The target is a LysR family transcriptional regulator from Lactococcus.

Target sequence: MTHFVIPQIFEQENDATHFGQLIIKSTSSFNALTELKNGYCELALISTSSRPILSADILVKKIFDDEIISVSKKPIESNVTSLIVSKSKMDVYNILEKNNPLFSNLPYTAVESTQDAISNIDINKNSATFISARFLKYFEKDYQYSYTGVKNSIYALYKSNNFHTDEILELIDEMKTHTK

Starting binder, a nanobody numbered sequentially along its chain: QVQLVESGGGLVQAGDSLRLSCAASGRSSILGAMAWFRQAPGKEREFVAAINGSSGSTYYADSVRGRFTISKDNAKNTVNLRMNSLKSEDTAIYYCAANWFFFADYPGFEDAYVYWGQGTQVTVSS

Backbone model:
């Protein structure tokens, strides 16, 4: 079972829930256009590293950013030779391997959880892992950390002509106000 | 706006059972994460249990696993904590907490939750 990188209302793609008369789905950016245009939901929530561009009649509002940091015992630039990647961060690894010279061409070991990844870098001192910056304070202070440039952001998508637009916007605003 | 109100606290004897309820009110019947934390006198607030509002997956602190059960009643929009085999160490103010999103790797961290109730006192006499 694959989870999204940051917490979602849902654990599976295309799961639906209700808020009054609104049907809300968590889906991929690729599927969101079809779901919204066909009326299968009024609001789509997606997690992605870049603002989606779907069509002119689909409006996009960012709810929040989940900034990703690298964590290591030693400075990432000169001493890290391998990565420990939790399953929830495989999408982050794929982006970084492709786009960031500090992380390209490094071997990785997959682990089940962020706690396993931290335990691994305590033992394998030339390795690094990735965590959400939101939770940095819950880990030991003797780590080196650096922002990766990757943000896994939650976006809300809805049709511009939806009859329930005022309710959709109120919900989005409440999520934005109370998620940080 | 979401408001959380706990109920069901009280004075009980060691070995007793108690059921706490947390009512989520306001404009939202949907909360992706709900949890219970507790704070004993002179101690830091600690995680007790969490539930993913969509999947129903549950998470427990080691000190309560097997004795406490978190559950959600979607019809009443409440989250309940059934506490069995209570010990004097369970004496604390119990807080309900919630967020729109469930942080799957971090359910025991306070920063995973943005709405908090006022708390309800549970006292377990020996």

Every structure and binding outcome here comes from computation rather than experiment.

## Round 1: D105T

Q: If the starting binder acquires D105T in CDR3, which way is binding predicted to move?

A: Sharply downward. The binder's D105 forms a salt bridge with target K89 and hydrogen bonds to target S88 and T114. With threonine, the model finds no reliable binding arrangement. Threonine is neutral and branched, so the aspartate's charge and shape probably matter here. The starting binder remains the parent sequence.

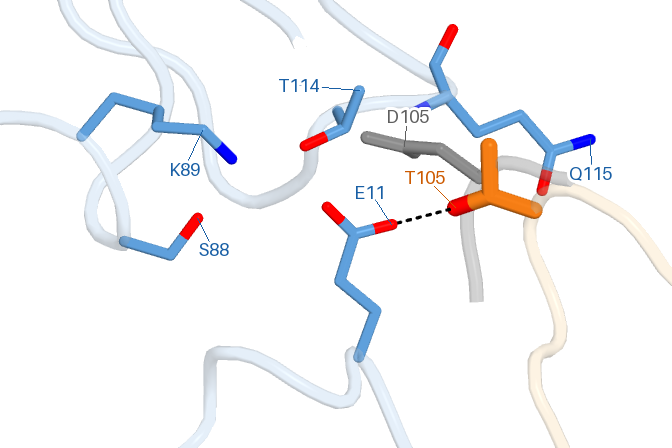
D105T near target S88, K89 and T114, with the old side chain gray, the new one orange and target residues blue. Throughout, dashed lines are the polar contacts of just the one model drawn; some don't hold up in repeat predictions, and the text doesn't count them.

## Round 2: I30A and W100A

Q: Would a variant with I30A in CDR1 and W100A in CDR3 be expected to bind less well than the parent sequence?

A: Yes, far weaker binding is predicted. The binder's I30 rests against target T17, F19 and I24, while its W100 covers target L171, E174 and M175. The double alanine variant cannot be placed with confidence. Losing so much nonpolar surface is a plausible cause, though each change's share is unknown. Both are dropped.

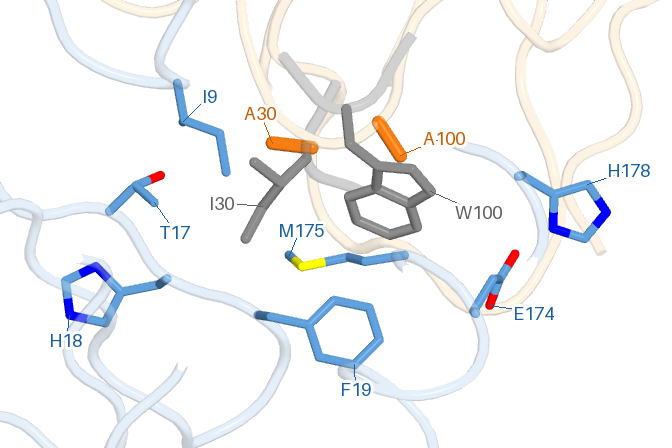
I30A and W100A, laid onto the earlier design's pose, near target T17, F19, E174 and M175.

## Round 3: A112F

Q: Is A112F in CDR3 predicted to weaken or strengthen binding?

A: It weakens predicted binding greatly. The binder's A112 sits against target F135, and phenylalanine leaves the complex without a dependable pose. A methyl group may be about all that fits here, so a ring could force the surfaces apart. Alanine stays.

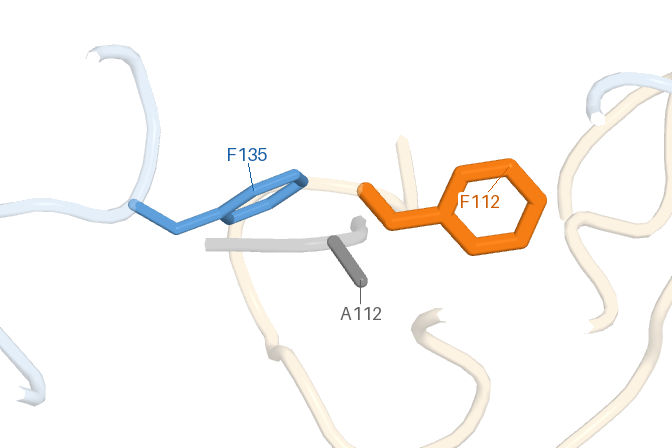
A112F beside target F135.

## Round 4: G32R and V114A

Q: Does a variant with G32R in CDR1 and V114A in CDR3 bind more tightly in the model than the parent sequence?

A: Yes, it is predicted to bind more tightly. The binder's G32 has no lasting contact, whereas R32 lies against target I6 and forms a salt bridge with target E11. Binder position 114 touches target H178 as either valine or alanine. The pose shifts, moving the binder's W100 from target L171 and E174 toward I63 and F64. The new charge pair is an appealing explanation, but neither change is tested alone. Both enter the parent sequence.

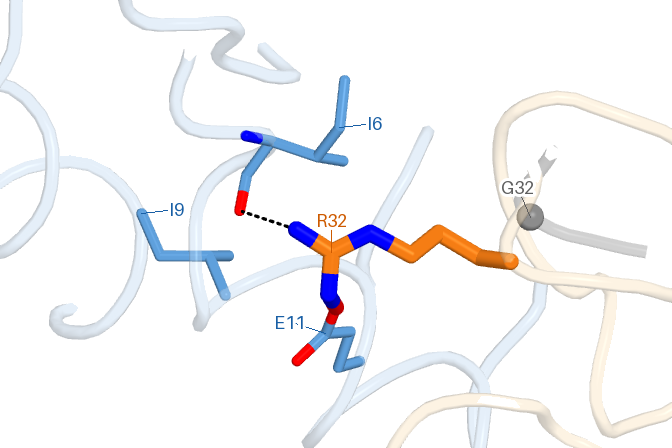
G32R near target I6, I9 and E11.

## Round 5: D111Y

Q: Could you check whether D111Y in CDR3 gives the target a stronger predicted partner than the parent sequence?

A: No, a much weaker one is predicted. The binder's D111 pairs with target K137, touches F135 and Y138, and hydrogen bonds to Y138 through its own backbone. The tyrosine variant has no trustworthy docked structure. Despite the aromatic neighbors, the site seems to prefer a compact acid that complements the lysine. Aspartate stays.

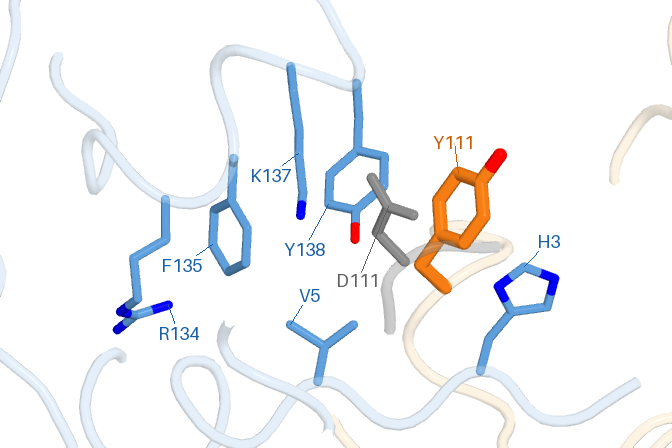
D111Y near target F135, K137 and Y138.

## Round 6: Y106A

Q: Should I expect Y106A in CDR3 to leave binding intact, or change it?

A: Expect a change for the worse. The binder's Y106 contacts target T114, S132 and F135 and hydrogen bonds to the S132 backbone. Alanine reaches only F135. The pose shifts, and the binder's D105 loses its hydrogen bond to target S88. Removing the ring probably leaves this patch underfilled, and the change is discarded.

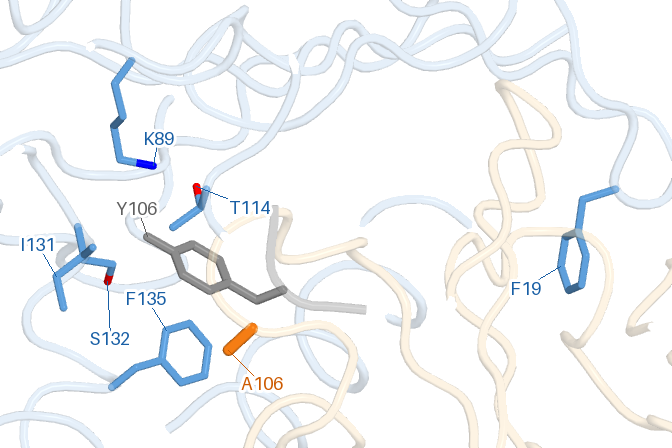
Y106A near target T114, S132 and F135.

## Round 7: F103M

Q: Suppose the parent sequence acquires F103M in CDR3: in which direction would modelled binding move?

A: Downward, most likely. The binder's F103 lies against target R134 and F135, while methionine keeps only F135. The shifted pose gains hydrogen bonds elsewhere, but the binder's F101 leaves target I154. A flat ring may suit the arginine and aromatic surfaces better than a flexible chain does. Phenylalanine stays.

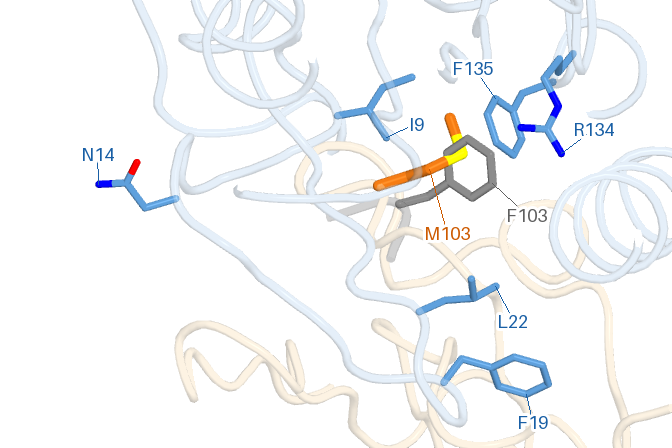
F103M near target R134 and F135.

## Round 8: Y106F and F109I

Q: Would weaker binding be expected from Y106F and F109I together, both in CDR3?

A: Yes, weaker binding is predicted. The binder's F106 gives up tyrosine's contacts with target S132, keeps T114 and F135, and adds I118, I131 and F139. At binder position 109, phenylalanine touches target F135, Y138 and F139, but isoleucine misses F139. The pose also moves. This round alone cannot separate the two effects, and the pair is set aside.

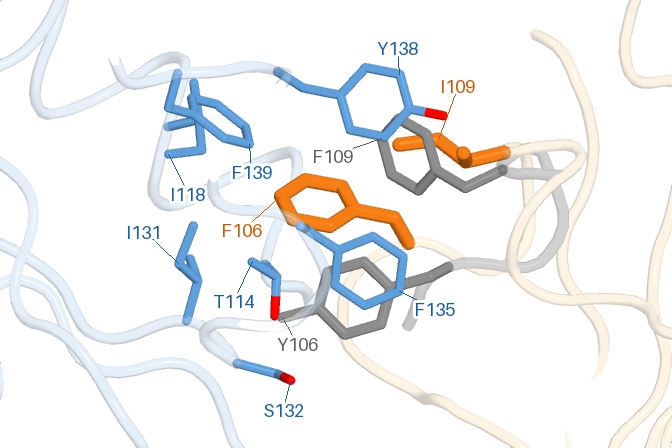
Y106F and F109I near target I118, I131, F135, Y138 and F139.

## Round 9: S55G

Q: Does S55G in CDR2 strengthen or weaken predicted binding?

A: The prediction is that it weakens it. The binder's S55 only grazes target D15, and glycine makes no consistent contact. Elsewhere, the binder's R32 gains a hydrogen bond to target T17 and its R27 leaves target L171. These contacts do not clearly explain the decline, though glycine might loosen the loop. Serine stays.

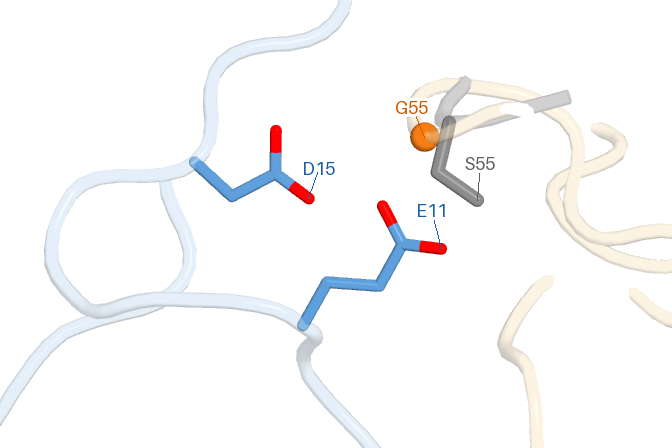
S55G near target E11 and D15.

## Round 10: F102R and D105E

Q: Is a variant with F102R and D105E, both in CDR3, predicted to bind more tightly than the parent sequence?

A: No, predicted binding is weaker. The binder's F102 skims target F10, and arginine merely skims M1 and F4 instead. The binder's E105 keeps the salt bridge to target K89 and the hydrogen bond to T114, and now touches T2, but loses the S88 bond. As the pose shifts, the binder's F101 loses target F64 and I154. The longer acid may displace the loop, but the arginine could also be responsible. Neither is kept.

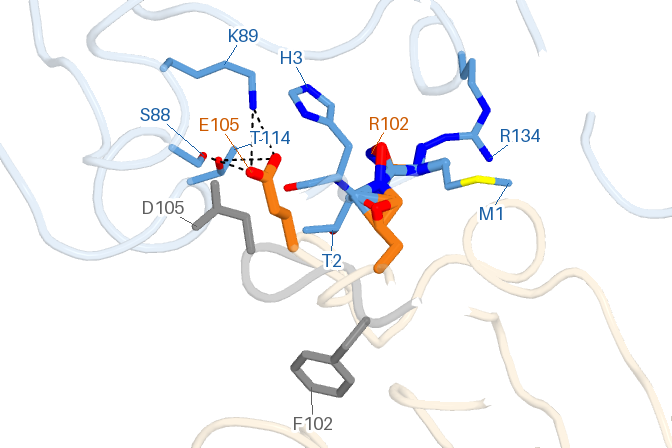
F102R and D105E near target M1, T2, S88, K89 and T114.

## Round 11: A114L

Q: Could you check whether A114L in CDR3 makes a stronger partner in the model?

A: No, the modelled partner is far weaker. The binder's A114 rests on target H178, and with leucine no convincing complex emerges. Valine and alanine both fit here, so leucine's longer reach may crowd the target helix. Alanine stays.

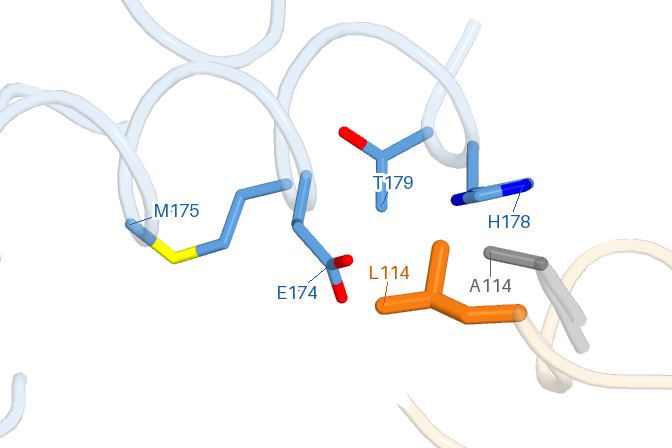
A114L near target E174, M175, H178 and T179.

## Round 12: Y106F

Q: Should I expect Y106F on its own to alter binding or leave it intact?

A: Expect a change for the better. The binder's residue 106 loses its contacts with target S132, including the backbone hydrogen bond. In a shifted pose, it keeps target T114 and F135 and gains Q115, I118, I131 and F139. The binder's R32 also gains a salt bridge to target D15.

Without its hydroxyl, the ring apparently settles better into this largely nonpolar patch, which alanine cannot fill. The comparison also points to F109I as the liability in round 8. Y106F joins the parent sequence.

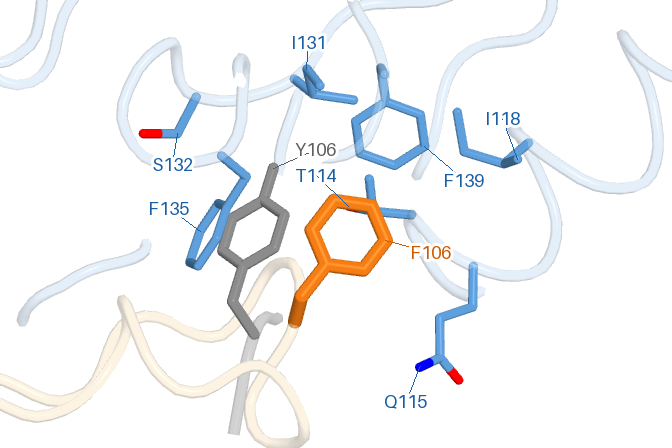
Y106F near target T114, Q115, I118, I131, S132, F135 and F139.

## Round 13: I30V and W100P

Q: If the parent sequence acquires I30V in CDR1 and W100P in CDR3, where does predicted binding go?

A: Steeply downward. The binder's I30 touches target T17, F19 and L171, and its W100 touches target L171, E174 and M175. No credible pose is found for the variant. Proline removes the large ring and constrains the backbone, making it the likelier culprit on chemical grounds, but valine's effect is not isolated. Both are dropped.

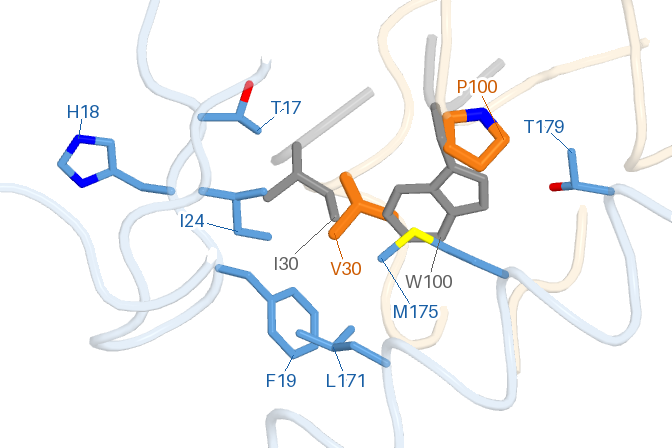
I30V and W100P near target T17, F19, L171 and M175.

## Round 14: A104I

Q: Would the A104I variant, altered in CDR3, be expected to bind less well than the parent sequence?

A: No, comparable binding is predicted. The binder's A104 brushes target Q8, and isoleucine brushes S88 instead. The binder's S54 also loses a hydrogen bond to target D15. The added bulk seems to find little to grip, and alanine stays.

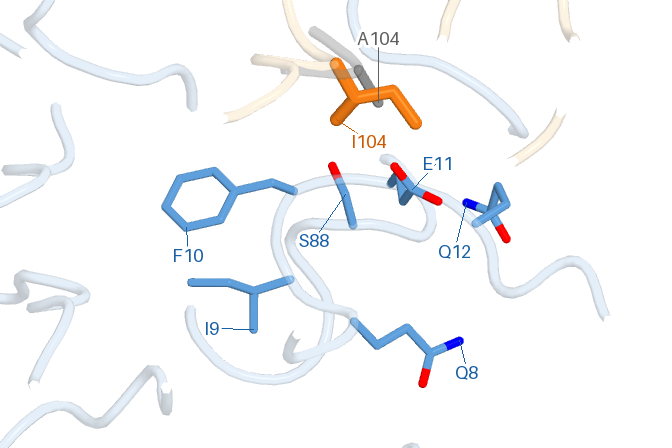
A104I near target Q8 and S88.

## Round 15: R27Y

Q: In the model, does R27Y in CDR1 weaken or strengthen binding?

A: It strengthens modelled binding. The binder's R27 touches target F19 and forms a salt bridge with E170. Tyrosine gives up both and lies against target L171. Elsewhere, the binder's S29 loses a hydrogen bond to the backbone of target H18, and its F101 leaves target I63. The contacts alone do not explain the gain, but covering a leucine may be worth more than a possibly exposed charge pair. R27Y joins the parent sequence.

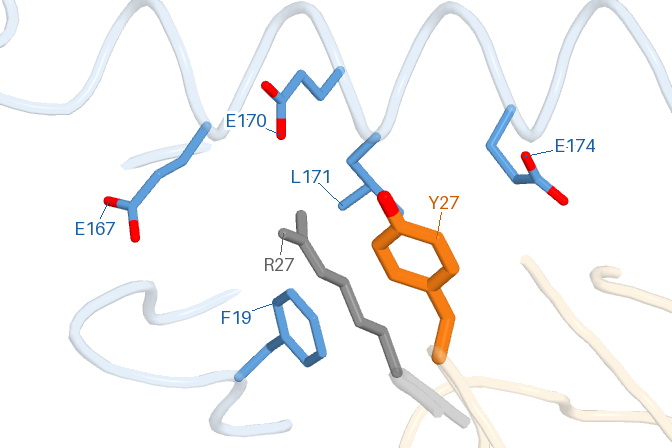
R27Y near target F19, E170 and L171.

## Round 16: A104I

Q: With Y27 in place, is the A104I variant predicted to bind more tightly than the parent sequence?

A: No, predicted binding is essentially unchanged. The binder's A104 now makes glancing contact with target Q115, while isoleucine presses against Q8. The binder's F101 regains target I63. These added contacts bring no clear benefit, suggesting a tolerant position. Alanine stays.

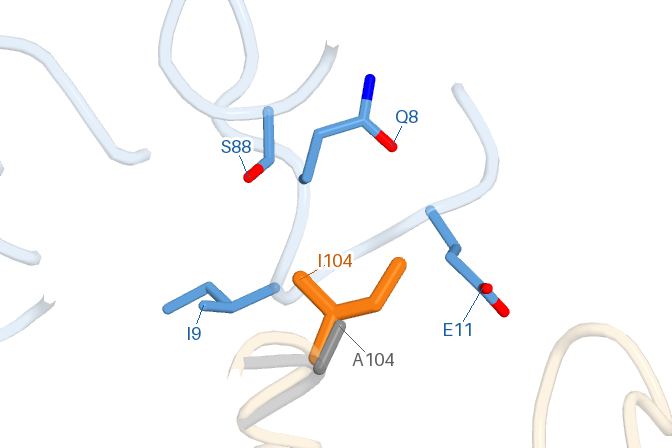
A104I near target Q8, I9, E11 and S88.

## Round 17: F102L

Q: Could you check whether F102L in CDR3 gives the target a stronger predicted partner?

A: No, a weaker one is predicted. The binder's F102 lightly touches target Q8 and E11, whereas leucine sits firmly against E11. The binder's S29 and Y59 gain hydrogen bonds to the target, so the contacts do not account for the loss. Phenylalanine might help shape the loop, and it stays.

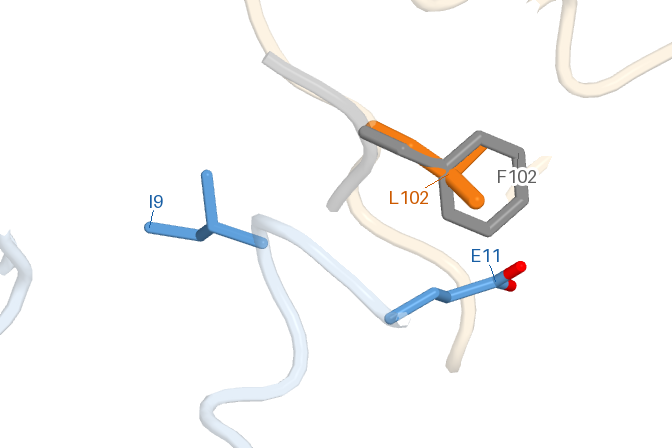
F102L near target I9 and E11.

## The resulting design

The best design carries R27Y, G32R, Y106F and V114A. It is predicted to bind far better than the starting binder, with a confidently modelled interface.

Final sequence: QVQLVESGGGLVQAGDSLRLSCAASGYSSILRAMAWFRQAPGKEREFVAAINGSSGSTYYADSVRGRFTISKDNAKNTVNLRMNSLKSEDTAIYYCAANWFFFADFPGFEDAYAYWGQGTQVTVSS

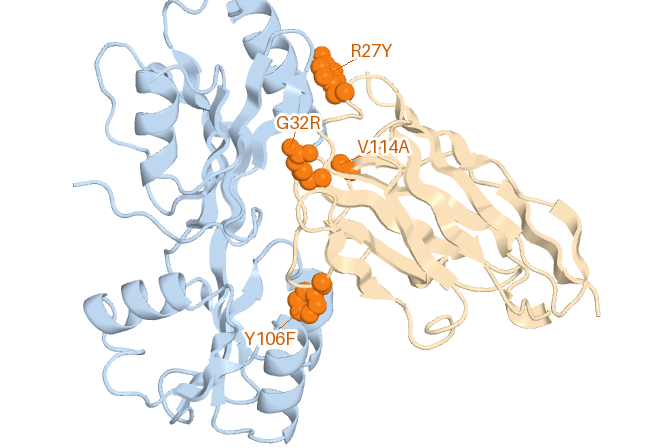
The whole final complex, with the target pale blue, the binder pale orange and side chains that differ from the start as orange spheres.

## What this target wants

The predictions favor an aromatic CDR3 gathered around target F135. Phenylalanine is preferred at binder positions 103 and 109, and at 106, where it reaches target I118, I131 and F139. The binder's W100 covers target L171, E174 and M175, although it is only ever changed together with I30. Its F101, never varied, spans a nonpolar patch including target I9, F64 and I154.

The predictions also favor aspartates at binder positions 105 and 111, opposite target K89 and K137. Outside CDR3, they favor tyrosine at 27 against target L171, serine at 55 near target E11, and arginine at 32, tested only alongside V114A.

Small residues suit binder positions 112 and 114, facing target F135 and H178, while 104 accepts alanine or isoleucine. The predictions argue against bulk at 112 or 114, removing either acid's charge, and giving up the CDR3 rings, even the lightly engaged F102.